# Reshaping a nanobody against a PqqD family peptide chaperone

The target is the HPr-rel-A system PqqD family peptide chaperone from Sedimenticola, possibly one domain of it: MNLNGASLKVSHSAWSLATSGEYHWAQWNDSDEIVLYFTGSGDTFLISYFGYLLLDALKGSPKTAEDLDKLLSASDSIPHDLLPIPKEMIDSHLFHFQKLGLIEL

The starting binder is a nanobody, with residues numbered sequentially along the chain: QVQLVESGGGLVQAGGSLRLSCAASGSTSSFLVEGWYRQAPGKQRELVAAIYNGRYIKYADSVKGRFTLSRDNAKNTVYLQMNSLKPEDTAVYYCNVYGRRDYWGQGTQVTVSS

Predicted complex (target, then binder):
Amino acid sequence: MNLNGASLKVSHSAWSLATSGEYHWAQWNDSDEIVLYFTGSGDTFLISYFGYLLLDALKGSPKTAEDLDKLLSASDSIPHDLLPIPKEMIDSHLFHFQKLGLIEL
Amino acid sequence: QVQLVESGGGLVQAGGSLRLSCAASGSTSSFLVEGWYRQAPGKQRELVAAIYNGRYIKYADSVKGRFTLSRDNAKNTVYLQMNSLKPEDTAVYYCNVYGRRDYWGQGTQVTVSS
């Protein structure tokens, strides 16, 4: 049984968006809230801006936590004086998303 | 929309302490970083301290060990406790909230006399 196998390798293993459903995003001009409806679970989530950046960066191909750090650090999404991104922040978001069923190894 | 209300600036003697507050109105669930910048006359604005996702704290090297950033989640307020103040800390201090949008406070003057 491999229930915990994926979570043991977060920092070295490549993450993918879950294949069990589709991602439907909602944002409003008069609010900073970002909402995700995931059809795989039927759940609706309030997603942090950083969480959104991570999920968006996982589109197209699997990426490790290190790949995500490099990608986001090189983008204009985060001002340079706020770099480096705390590694624990990336890891905690990835573990949380895995628990929610939004990402998989 | 988010509005930021800063308080706590003023005049203090070297070696003294001040505590800056930044109260945010609105939802903070989408914030990536909350913190403080400062700008002295004739200098570029610089990061002083930041808290990421309400948990992870970064300080500028020049303030480490003297300044402490903290957050009161119930009041949606970020505090900068400034101890052992030096004349070089004299600046306008700006609260900043960065996320989907970038919000700035009006600035509060901190003046440290020698």
């Amino acid at each position: 049984m491999n229930l915990n196998g994926a979570s043991l390798k977060v920092s070295h293993s490549a993450w993918s968006l879950a294949t069990s459903g589709e991602y439907h995003w909602a944002q409003w001009n008069d609010s900073d809230e970002i909402v995700l409806y995931f059809t795989g679970s039927g759940d609706t989530f309030l997603i942090s801006y950083f969480g959104y950046l991570l999920l968006d960066a996982l589109k197209g191909s699997p990426k490790t936590a290190e790949d995500l750090d490099k990608l986001l650090s090189a983008s204009d999404s985060i001002p340079h004086d706020l770099l480096p991104i705390p590694k624990e922040m990336i890891d905690s978001h990835l573990f949380h998303f895995q628990k929610l069923g939004l990402i998989e190894l | 929309q988010v509005q930021l209300v800063e308080s706590g600036g003023g005049l203090v003697q070297a070696g003294g302490s001040l505590r800056l507050s930044c109260a945010a109105s609105g939802s903070t669930s989408s914030f990536l970083v909350e913190g403080w910048y400062r700008q002295a006359p004739g200098k570029q604005r610089e990061l002083v301290a930041a808290i990421y996702n309400g948990r992870y704290i970064k300080y500028a090297d020049s303030v480490k060990g003297r300044f402490t950033l903290s957050r009161d989640n119930a009041k949606n307020t970020v505090y900068l406790q400034m101890n052992s103040l030096k004349p070089e800390d004299t600046a306008v201090y700006y609260c900043n909230v960065y996320g989907r949008r970038d919000y700035w406070g009006q600035g509060t003057q901190v003046t440290v006399s020698s």

The structures and binding effects described here are plausible, but all are computed predictions, not measurements.

## Arginine in place of Gly99

Gly99 sits in CDR3, the third binding loop, where it only grazes the target's Tyr49. The mutation adds a long, positively charged side chain.

The arginine variant of this binder is predicted to be far weaker than the best design so far, so glycine stays. Arg99 does form a salt bridge with the target's Asp32, so the new contact does not explain the loss. Its bulk may disturb the surroundings, since Ser30 and Lys58 each lose a hydrogen bond to the target.

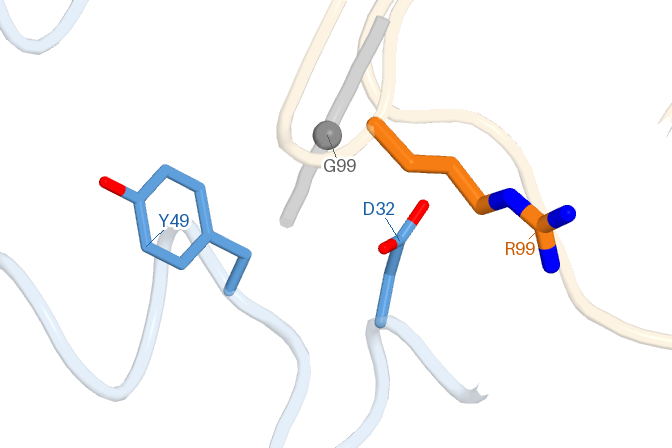
Arginine (orange) in place of binder Gly99 (gray), with target residues Asp32 and Tyr49 in blue. Each close-up shows one of several predicted models, with close polar atoms joined by dashes; the text counts only contacts that most of the models share.

## Aspartate in place of Ser30

Ser30, in CDR1, touches the target's Asp32 and hydrogen-bonds to its backbone. Aspartate brings a negative charge to this spot.

In this model, the mutation appears to leave the binder no better or worse at binding the target, and serine is kept. Asp30 gives up both contacts and now only brushes Ser48. The serine side chain probably contributes little.

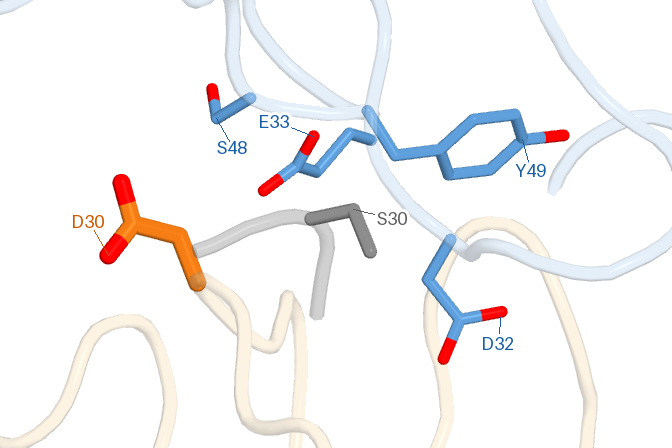
Aspartate in place of binder Ser30, near target residues Asp32, Glu33, Ser48 and Tyr49.

## Tyrosine in place of Leu32, isoleucine in place of Tyr52, tyrosine in place of Gly99

Leu32 in CDR1 nestles against the target's Tyr49, Phe50, Ile78 and Met89. Tyr52 in CDR2 lies against Leu82, Pro86 and Met89 and hydrogen-bonds to the backbone of Leu82. Gly99 grazes Tyr49.

The predicted outcome of this triple mutation is a large loss of binding to the target, and none of it is carried forward. The model cannot place the variant reliably, so there are no new contacts to read and no way to divide the blame.

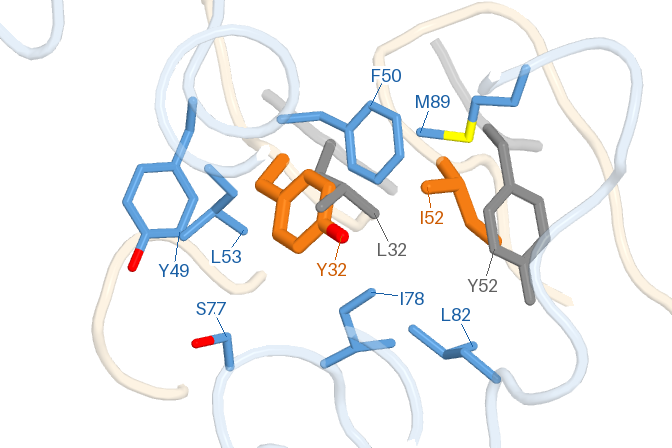
Tyrosine in place of binder Leu32 and isoleucine in place of Tyr52, with target residues including Tyr49, Phe50, Ile78, Leu82 and Met89.

## Glutamate in place of Ser27, valine in place of Ser29, aspartate in place of Arg101

In CDR1, Ser27 grazes the target's Glu33 and Ser29 rests on Leu46. Arg101 in CDR3 does more: it forms a salt bridge with Asp32, touches Asn29, and hydrogen-bonds to the backbones of Asn29 and Ser31.

Against the target, this variant is predicted to perform worse than the best design so far, which stays unchanged. Asp101 keeps only a glancing contact with Asp32, Glu27 sits near Asp30, and Val29 finds no lasting partner. Placing negative charges beside the target's own acids is a likely reason, though the three effects cannot be separated.

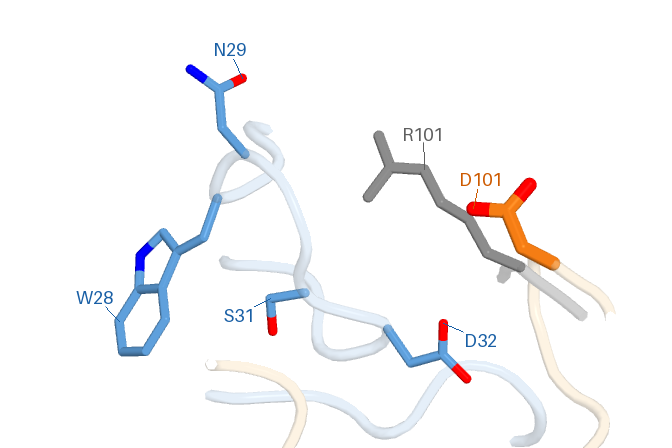
Aspartate in place of binder Arg101, near target residues Trp28, Asn29, Ser31 and Asp32.

## Proline in place of Arg100

Arg100, in CDR3, has many contacts. It touches the target's Gln27, Asp32, Ile34 and Tyr49, and hydrogen-bonds to the Gln27 side chain and to the backbones of Trp28 and Ser31.

The verdict on proline here is improved binding, as far as the model can tell, and Pro100 is carried forward. The contacts do not explain it: proline keeps only Tyr49, while Phe31 gains a contact with Asp32. One possibility is that proline's rigidity holds the loop ready for binding.

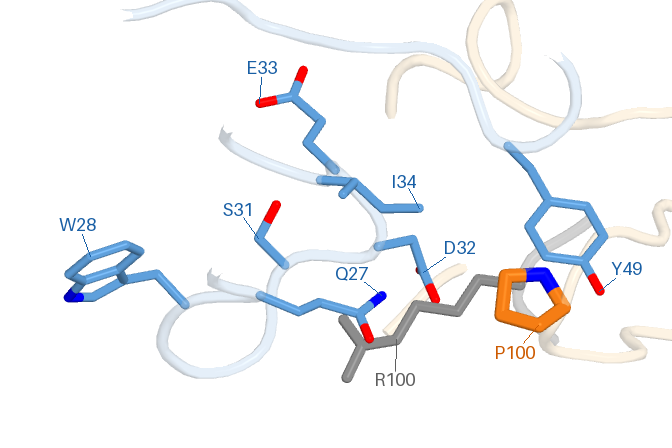
Proline in place of binder Arg100, with target residues including Gln27, Trp28, Asp32, Ile34 and Tyr49.

## Valine in place of Arg55

Arg55 is in CDR2 but has no lasting contact with the target. Valine removes its charge and much of its length.

The valine variant is predicted to be no different from the best design so far in binding, and arginine remains. Val55 makes no lasting contact either, which fits a position that takes little part in the interface.

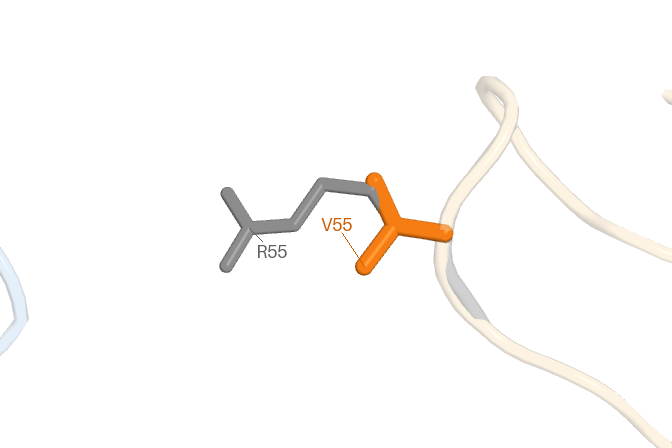
Valine in place of binder Arg55, with no target residue close enough to be drawn.

## Asparagine in place of Tyr52, leucine in place of Tyr98, proline in place of Gly99

Tyr52 still covers Leu82, Pro86 and Met89 and holds the backbone of Leu82. Tyr98 in CDR3 rests on the target's Pro79 and hydrogen-bonds to the backbone of Ser77. Gly99 grazes Tyr49.

In this model, the triple mutation appears to leave the binder far worse at binding the target, and all three residues revert. The variant has no trustworthy placement. Losing two aromatic side chains at once may contribute, but the mutations were not separated.

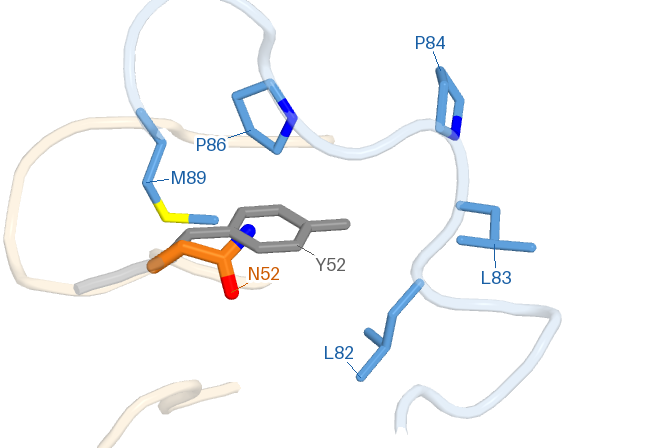
Asparagine in place of binder Tyr52, laid onto the earlier design's pose beside target residues Leu82, Leu83, Pro84, Pro86 and Met89.

## Alanine in place of Asn53, threonine in place of Tyr56, tyrosine in place of Lys58

All three sit in CDR2. Asn53 touches the target's Met89. Tyr56 lies over Pro86, Glu88 and Met89 and hydrogen-bonds to Ser92. Lys58 hydrogen-bonds to the backbones of Asp81 and Leu83.

The predicted outcome of this variant is a large loss of binding to the target, so the best design so far stands. Ala53 still reaches Met89, but Thr56 keeps only Pro86 and Tyr58 has no lasting contact. New contacts from Tyr98, Pro100 and Arg101 do not make up for this. The smaller Thr56 probably covers too little surface, though Tyr58 may matter as much.

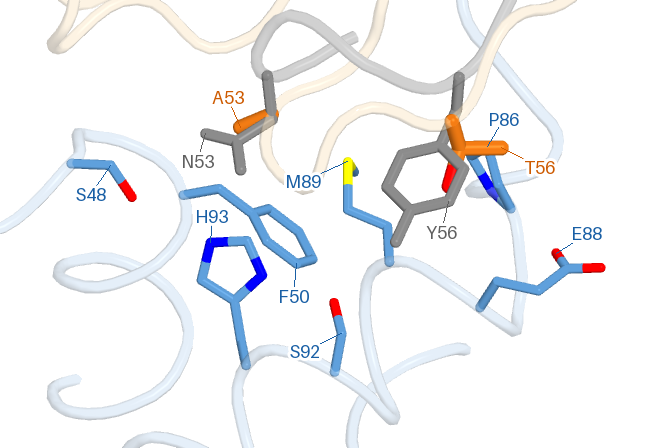
Threonine in place of binder Tyr56 and alanine in place of Asn53, with target residues including Pro86, Glu88, Met89 and Ser92.

## Arginine in place of Lys58

Lys58 holds the backbones of the target's Asp81 and Leu83 through hydrogen bonds. Arginine keeps the positive charge on a differently shaped side chain.

Against the target, the arginine variant is predicted to perform on par with the best design so far, and lysine is retained. Arg58 keeps both hydrogen bonds and adds contact with Leu82, while Leu47 loses its own contact there. The like-for-like charge probably explains the small effect.

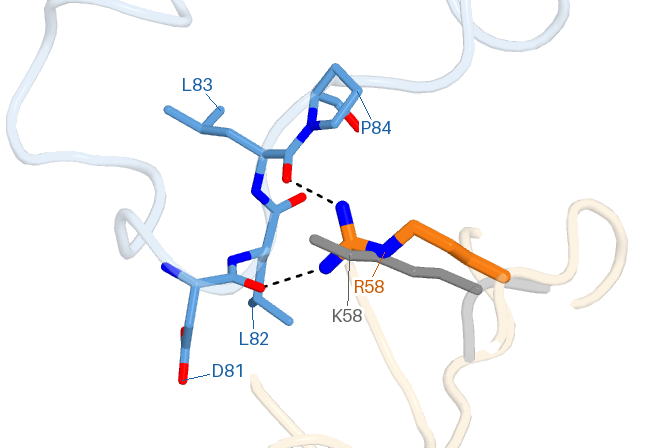
Arginine in place of binder Lys58, near target residues Asp81, Leu82, Leu83 and Pro84.

## Alanine in place of Arg101

In the best design so far, Arg101 forms a salt bridge with the target's Asp32. Alanine tests that side chain alone.

The model's verdict on alanine is reduced binding, and arginine stays. Ala101 has no lasting contact, and Tyr103 also loses its packing against Asp32. An uncharged stub cannot pair with an acid, which is the likely reason.

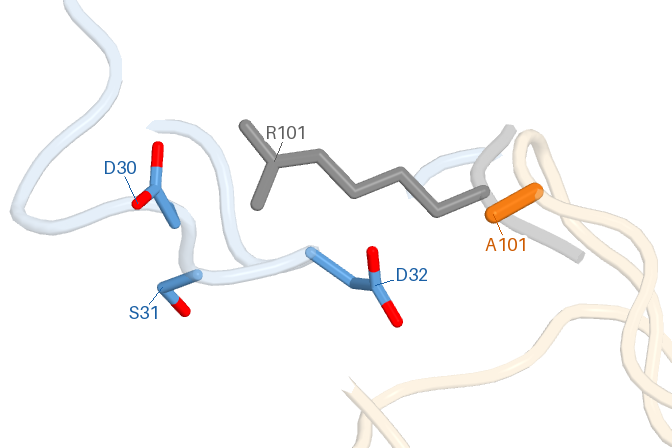
Alanine in place of binder Arg101, near target residues Asp30, Ser31 and Asp32.

## Glutamine in place of Ser30, asparagine in place of Arg101, isoleucine in place of Tyr103

Ser30 now pairs with the target's Tyr49 backbone to backbone. Arg101 forms its salt bridge with Asp32, and Tyr103, also in CDR3, touches and hydrogen-bonds to the same aspartate.

This variant of the binder is predicted to be weaker than the best design so far, and its mutations are dropped. Gln30 keeps the backbone pairing and adds contacts with Glu33 and Ser48. Asn101 manages a hydrogen bond to Asp32 but no salt bridge, and Ile103 has no lasting contact. Weaker, less polar partners for Asp32 probably account for the loss, with the shares unknown.

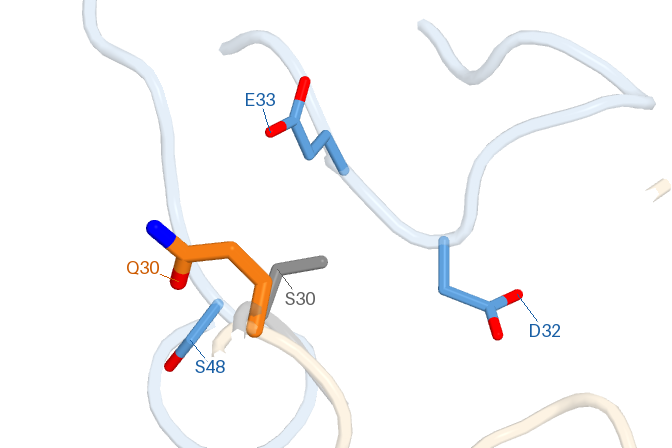
Glutamine in place of binder Ser30, near target residues Asp32, Glu33 and Ser48.

## Proline in place of Phe31, phenylalanine in place of Tyr56, serine in place of Pro100

Phe31 in CDR1 touches the target's Asp32. Tyr56 covers Pro86, Glu88 and Met89 and hydrogen-bonds to Ser92. Pro100 rests on Tyr49.

In this model, the triple mutation appears to leave the binder worse at binding the target, so it goes no further. Pro31 loses its contact. Phe56 keeps the same neighbors but lacks the hydroxyl needed to bond Ser92. Ser100 stays on Tyr49 and gains a hydrogen bond to Gln27. The lost contacts are plausible causes, but none can be singled out.

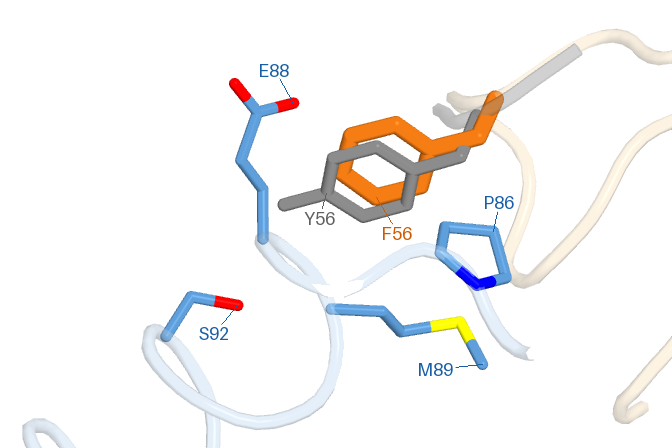
Phenylalanine in place of binder Tyr56, near target residues Pro86, Glu88, Met89 and Ser92.

## Lysine in place of Phe31, asparagine in place of Gly99, serine in place of Pro100

Phe31 touches Asp32, Gly99 grazes Tyr49, and Pro100 rests on Tyr49.

The predicted outcome of this variant is a large loss of binding to the target, and the earlier residues are restored. Lys31 has no lasting contact, Asn99 only skims Asp32 and Tyr49, and Ser100 stays on Tyr49. Tyr52 and Tyr98 gain contacts, but the Arg101 salt bridge and the backbone pairing at Ser30 disappear. Losing that charge pair may be part of the reason.

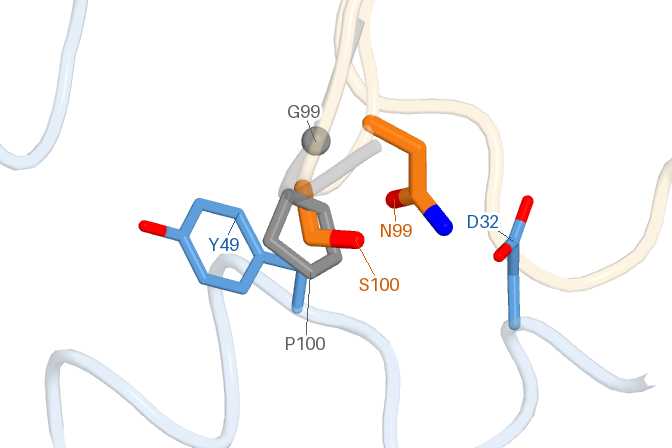
Serine in place of binder Pro100 and asparagine in place of Gly99, near target residues Asp32 and Tyr49.

## Threonine in place of Tyr98

Tyr98 rests on the target's Pro79 and hydrogen-bonds to the backbone of Ser77. Threonine keeps a hydroxyl but is much smaller and has no ring.

Against the target, the threonine variant is predicted to perform far worse than the best design so far, and tyrosine is kept. Thr98 still touches Pro79 but loses the bond to Ser77, and Phe31 leaves Asp32. The side chain is probably too short to do tyrosine's job.

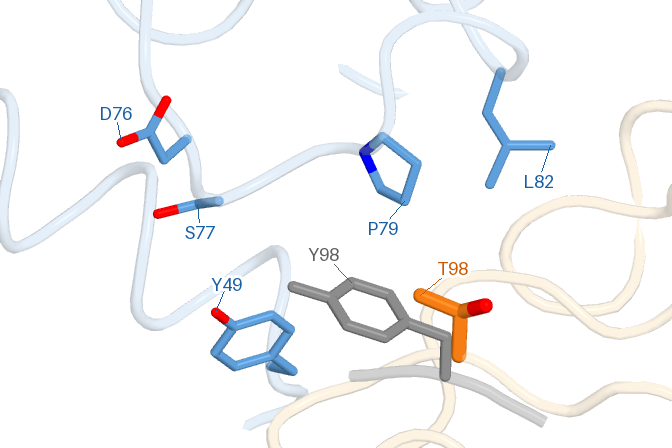
Threonine in place of binder Tyr98, near target residues Tyr49, Asp76, Ser77, Pro79 and Leu82.

## Arginine in place of Tyr56

Tyr56 lies over Pro86, Glu88 and Met89 and hydrogen-bonds to Ser92. Arginine offers a positive charge close to the acidic Glu88.

The model's verdict on arginine is greatly reduced binding, and Tyr56 stays. Arg56 does form a salt bridge with Glu88, but it keeps only Pro86 besides and loses Met89 and Ser92. The charge pair apparently does not replace the aromatic surface.

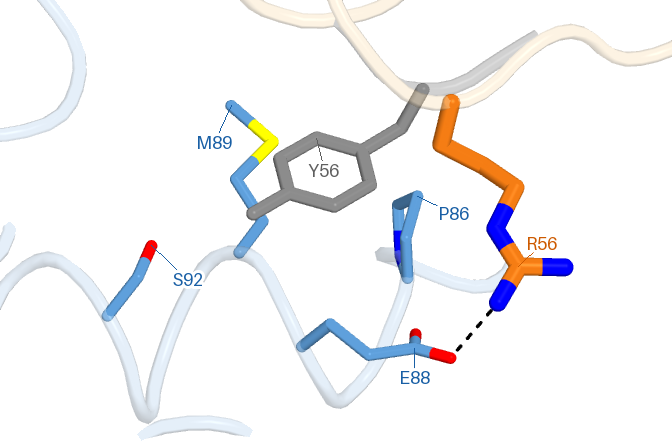
Arginine in place of binder Tyr56, near target residues Pro86, Glu88, Met89 and Ser92.

## Phenylalanine in place of Leu32, leucine in place of Tyr52, leucine in place of Ile57

Leu32 now touches the target's Phe50 and Ile78. Tyr52 covers Leu82, Pro86 and Met89 and bonds to the backbone of Leu82. Ile57, in CDR2, has no lasting contact.

This variant is predicted to be no different from the best design so far in binding, and its mutations are not adopted. Phe32 reaches Tyr49, Phe50, Ile78 and Met89, while Leu52 keeps Pro86 and Met89 but loses Leu82. Leu57 remains without a partner. Since hydrophobic side chains replace the originals throughout, the surface may stay equally well covered, though opposing effects could also cancel.

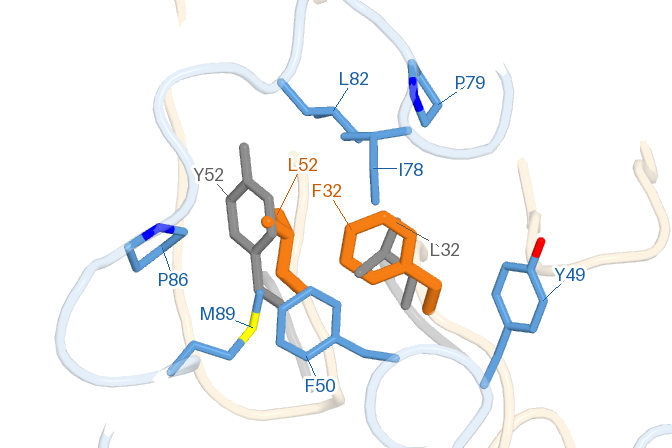
Phenylalanine in place of binder Leu32 and leucine in place of Tyr52, with target residues including Phe50, Ile78, Leu82, Pro86 and Met89.

## Glutamine in place of Leu32

Leu32 sits against the target's Phe50 and Ile78. Glutamine is somewhat longer, but polar.

In this model, glutamine appears to leave the binder far worse at binding the target, so leucine stays. Gln32 has no lasting contact, and new contacts from Ser30, Tyr98 and Pro100 do not compensate. A polar amide is probably a poor match for this greasy patch.

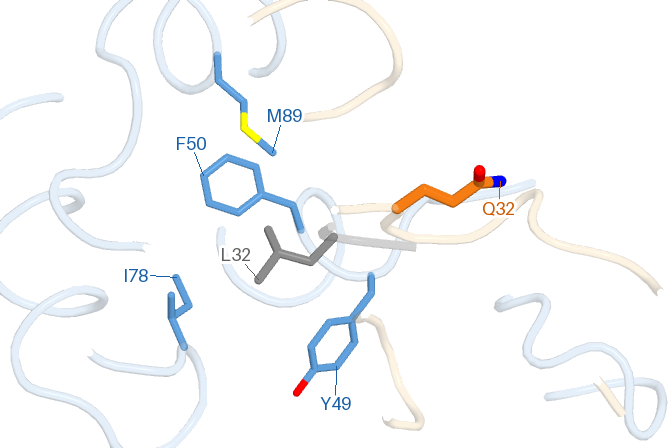
Glutamine in place of binder Leu32, near target residues Tyr49, Phe50, Ile78 and Met89.

## Serine in place of Val33, leucine in place of Tyr52, arginine in place of Lys58

Val33 in CDR1 touches the target's Leu82. Tyr52 covers Leu82, Pro86 and Met89 and bonds to the backbone of Leu82. Lys58 bonds to the backbones of Asp81 and Leu83.

The predicted outcome of this variant is a gain in binding to the target, and all three mutations are carried forward. Ser33 only skims Leu82. Leu52 keeps its three neighbors without the hydrogen bond, and Arg58 now bonds to the backbones of Leu82 and Pro84 and touches Pro86. Arginine alone made no difference in this same background, so the gain probably needs one or both of the other mutations.

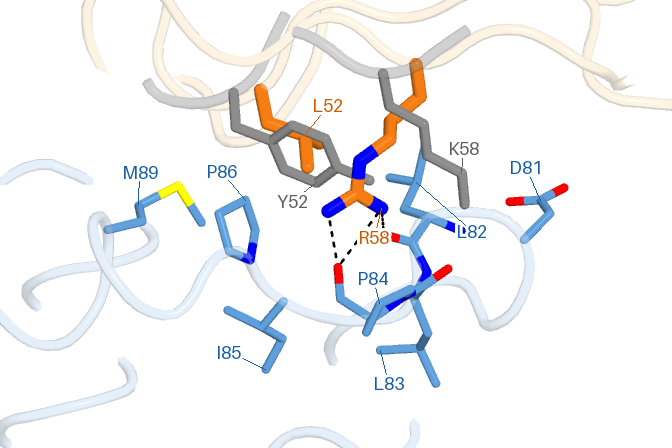
Leucine in place of binder Tyr52 and arginine in place of Lys58, with target residues including Asp81, Leu82, Pro84, Pro86 and Met89.

## Glycine in place of Ser30, glutamate in place of Asn53, leucine in place of Gly54

Ser30 pairs with Tyr49 backbone to backbone. Asn53 touches the target's Met89, and its CDR2 neighbor Gly54 has no lasting contact.

Against the target, this variant is predicted to perform better than the best design so far, and it takes that place. Gly30 keeps the backbone pairing, which needs no side chain. Glu53 still touches Met89 and adds hydrogen bonds to Ser48 and His93, while Leu54 remains without a partner and Leu52 lets go of Leu82. The new polar contacts of Glu53 are a plausible source of the gain, but the three mutations were not separated.

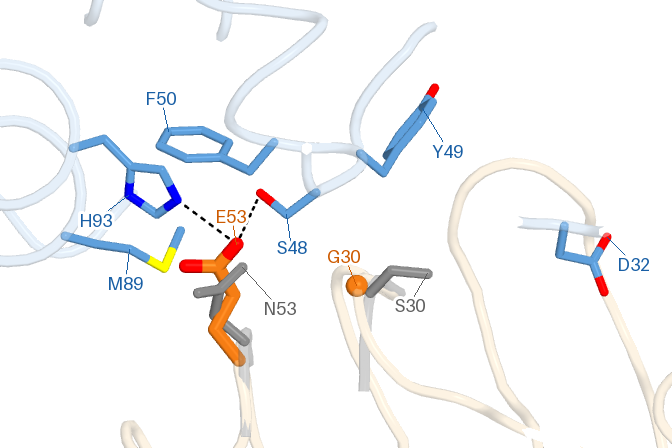
Glutamate in place of binder Asn53 and glycine in place of Ser30, with target residues including Ser48, Tyr49, Met89 and His93.

## The resulting design

The best design overall is this last variant, which combines Gly30, Ser33, Leu52, Glu53, Leu54, Arg58 and Pro100. It is predicted to bind far better than the starting nanobody: QVQLVESGGGLVQAGGSLRLSCAASGSTSGFLSEGWYRQAPGKQRELVAAILELRYIRYADSVKGRFTLSRDNAKNTVYLQMNSLKPEDTAVYYCNVYGPRDYWGQGTQVTVSS

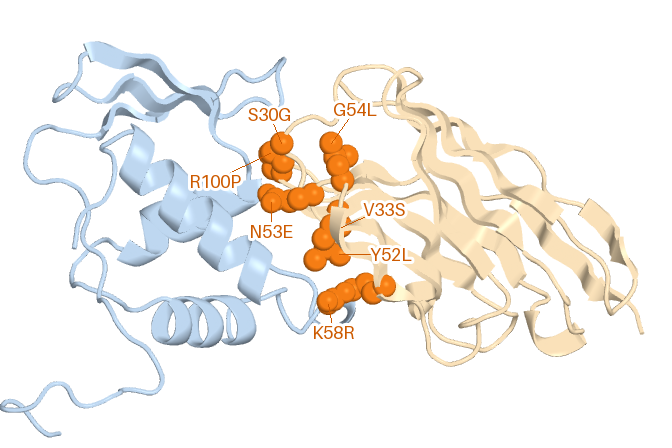
The whole complex, with the target in pale blue, the binder in pale orange, and the side chains that differ from the start as orange spheres.

## What this target wants from a binder

The predictions favor a positive charge facing the target's Asp32. Arg101 fills that role, and alanine alone weakens the predicted binding. Asparagine and aspartate also appear only in weaker variants, though with other mutations. Tyr103 and Phe31 support the same area, but their replacements were never tested alone.

The target's greasy surface, from Phe50 and Ile78 to Pro86 and Met89, favors hydrophobic partners. Position 32 wants leucine and seems to accept phenylalanine, but not glutamine. Position 52 accepts leucine in suitable company. Position 56 favors tyrosine: arginine fails there despite its salt bridge, and phenylalanine and threonine appear only in weaker combinations. Tyr98 also looks worth keeping, for its reach to Pro79 and the backbone of Ser77.

At the edge of CDR2, position 58 suits a long, positively charged side chain that can hold the target's backbone, and glutamate at position 53 may help through Ser48 and His93. Position 100 favors proline over arginine, although the contacts do not show why.

Position 99 is best left as glycine: arginine alone is heavily penalized, and the other replacements tried there all sit in much weaker combinations. Position 30 is more forgiving, and position 55 appears to matter little. The broader lesson is that a new salt bridge or hydrogen bond does not guarantee a gain. It has to be weighed against the contacts and the fit it displaces.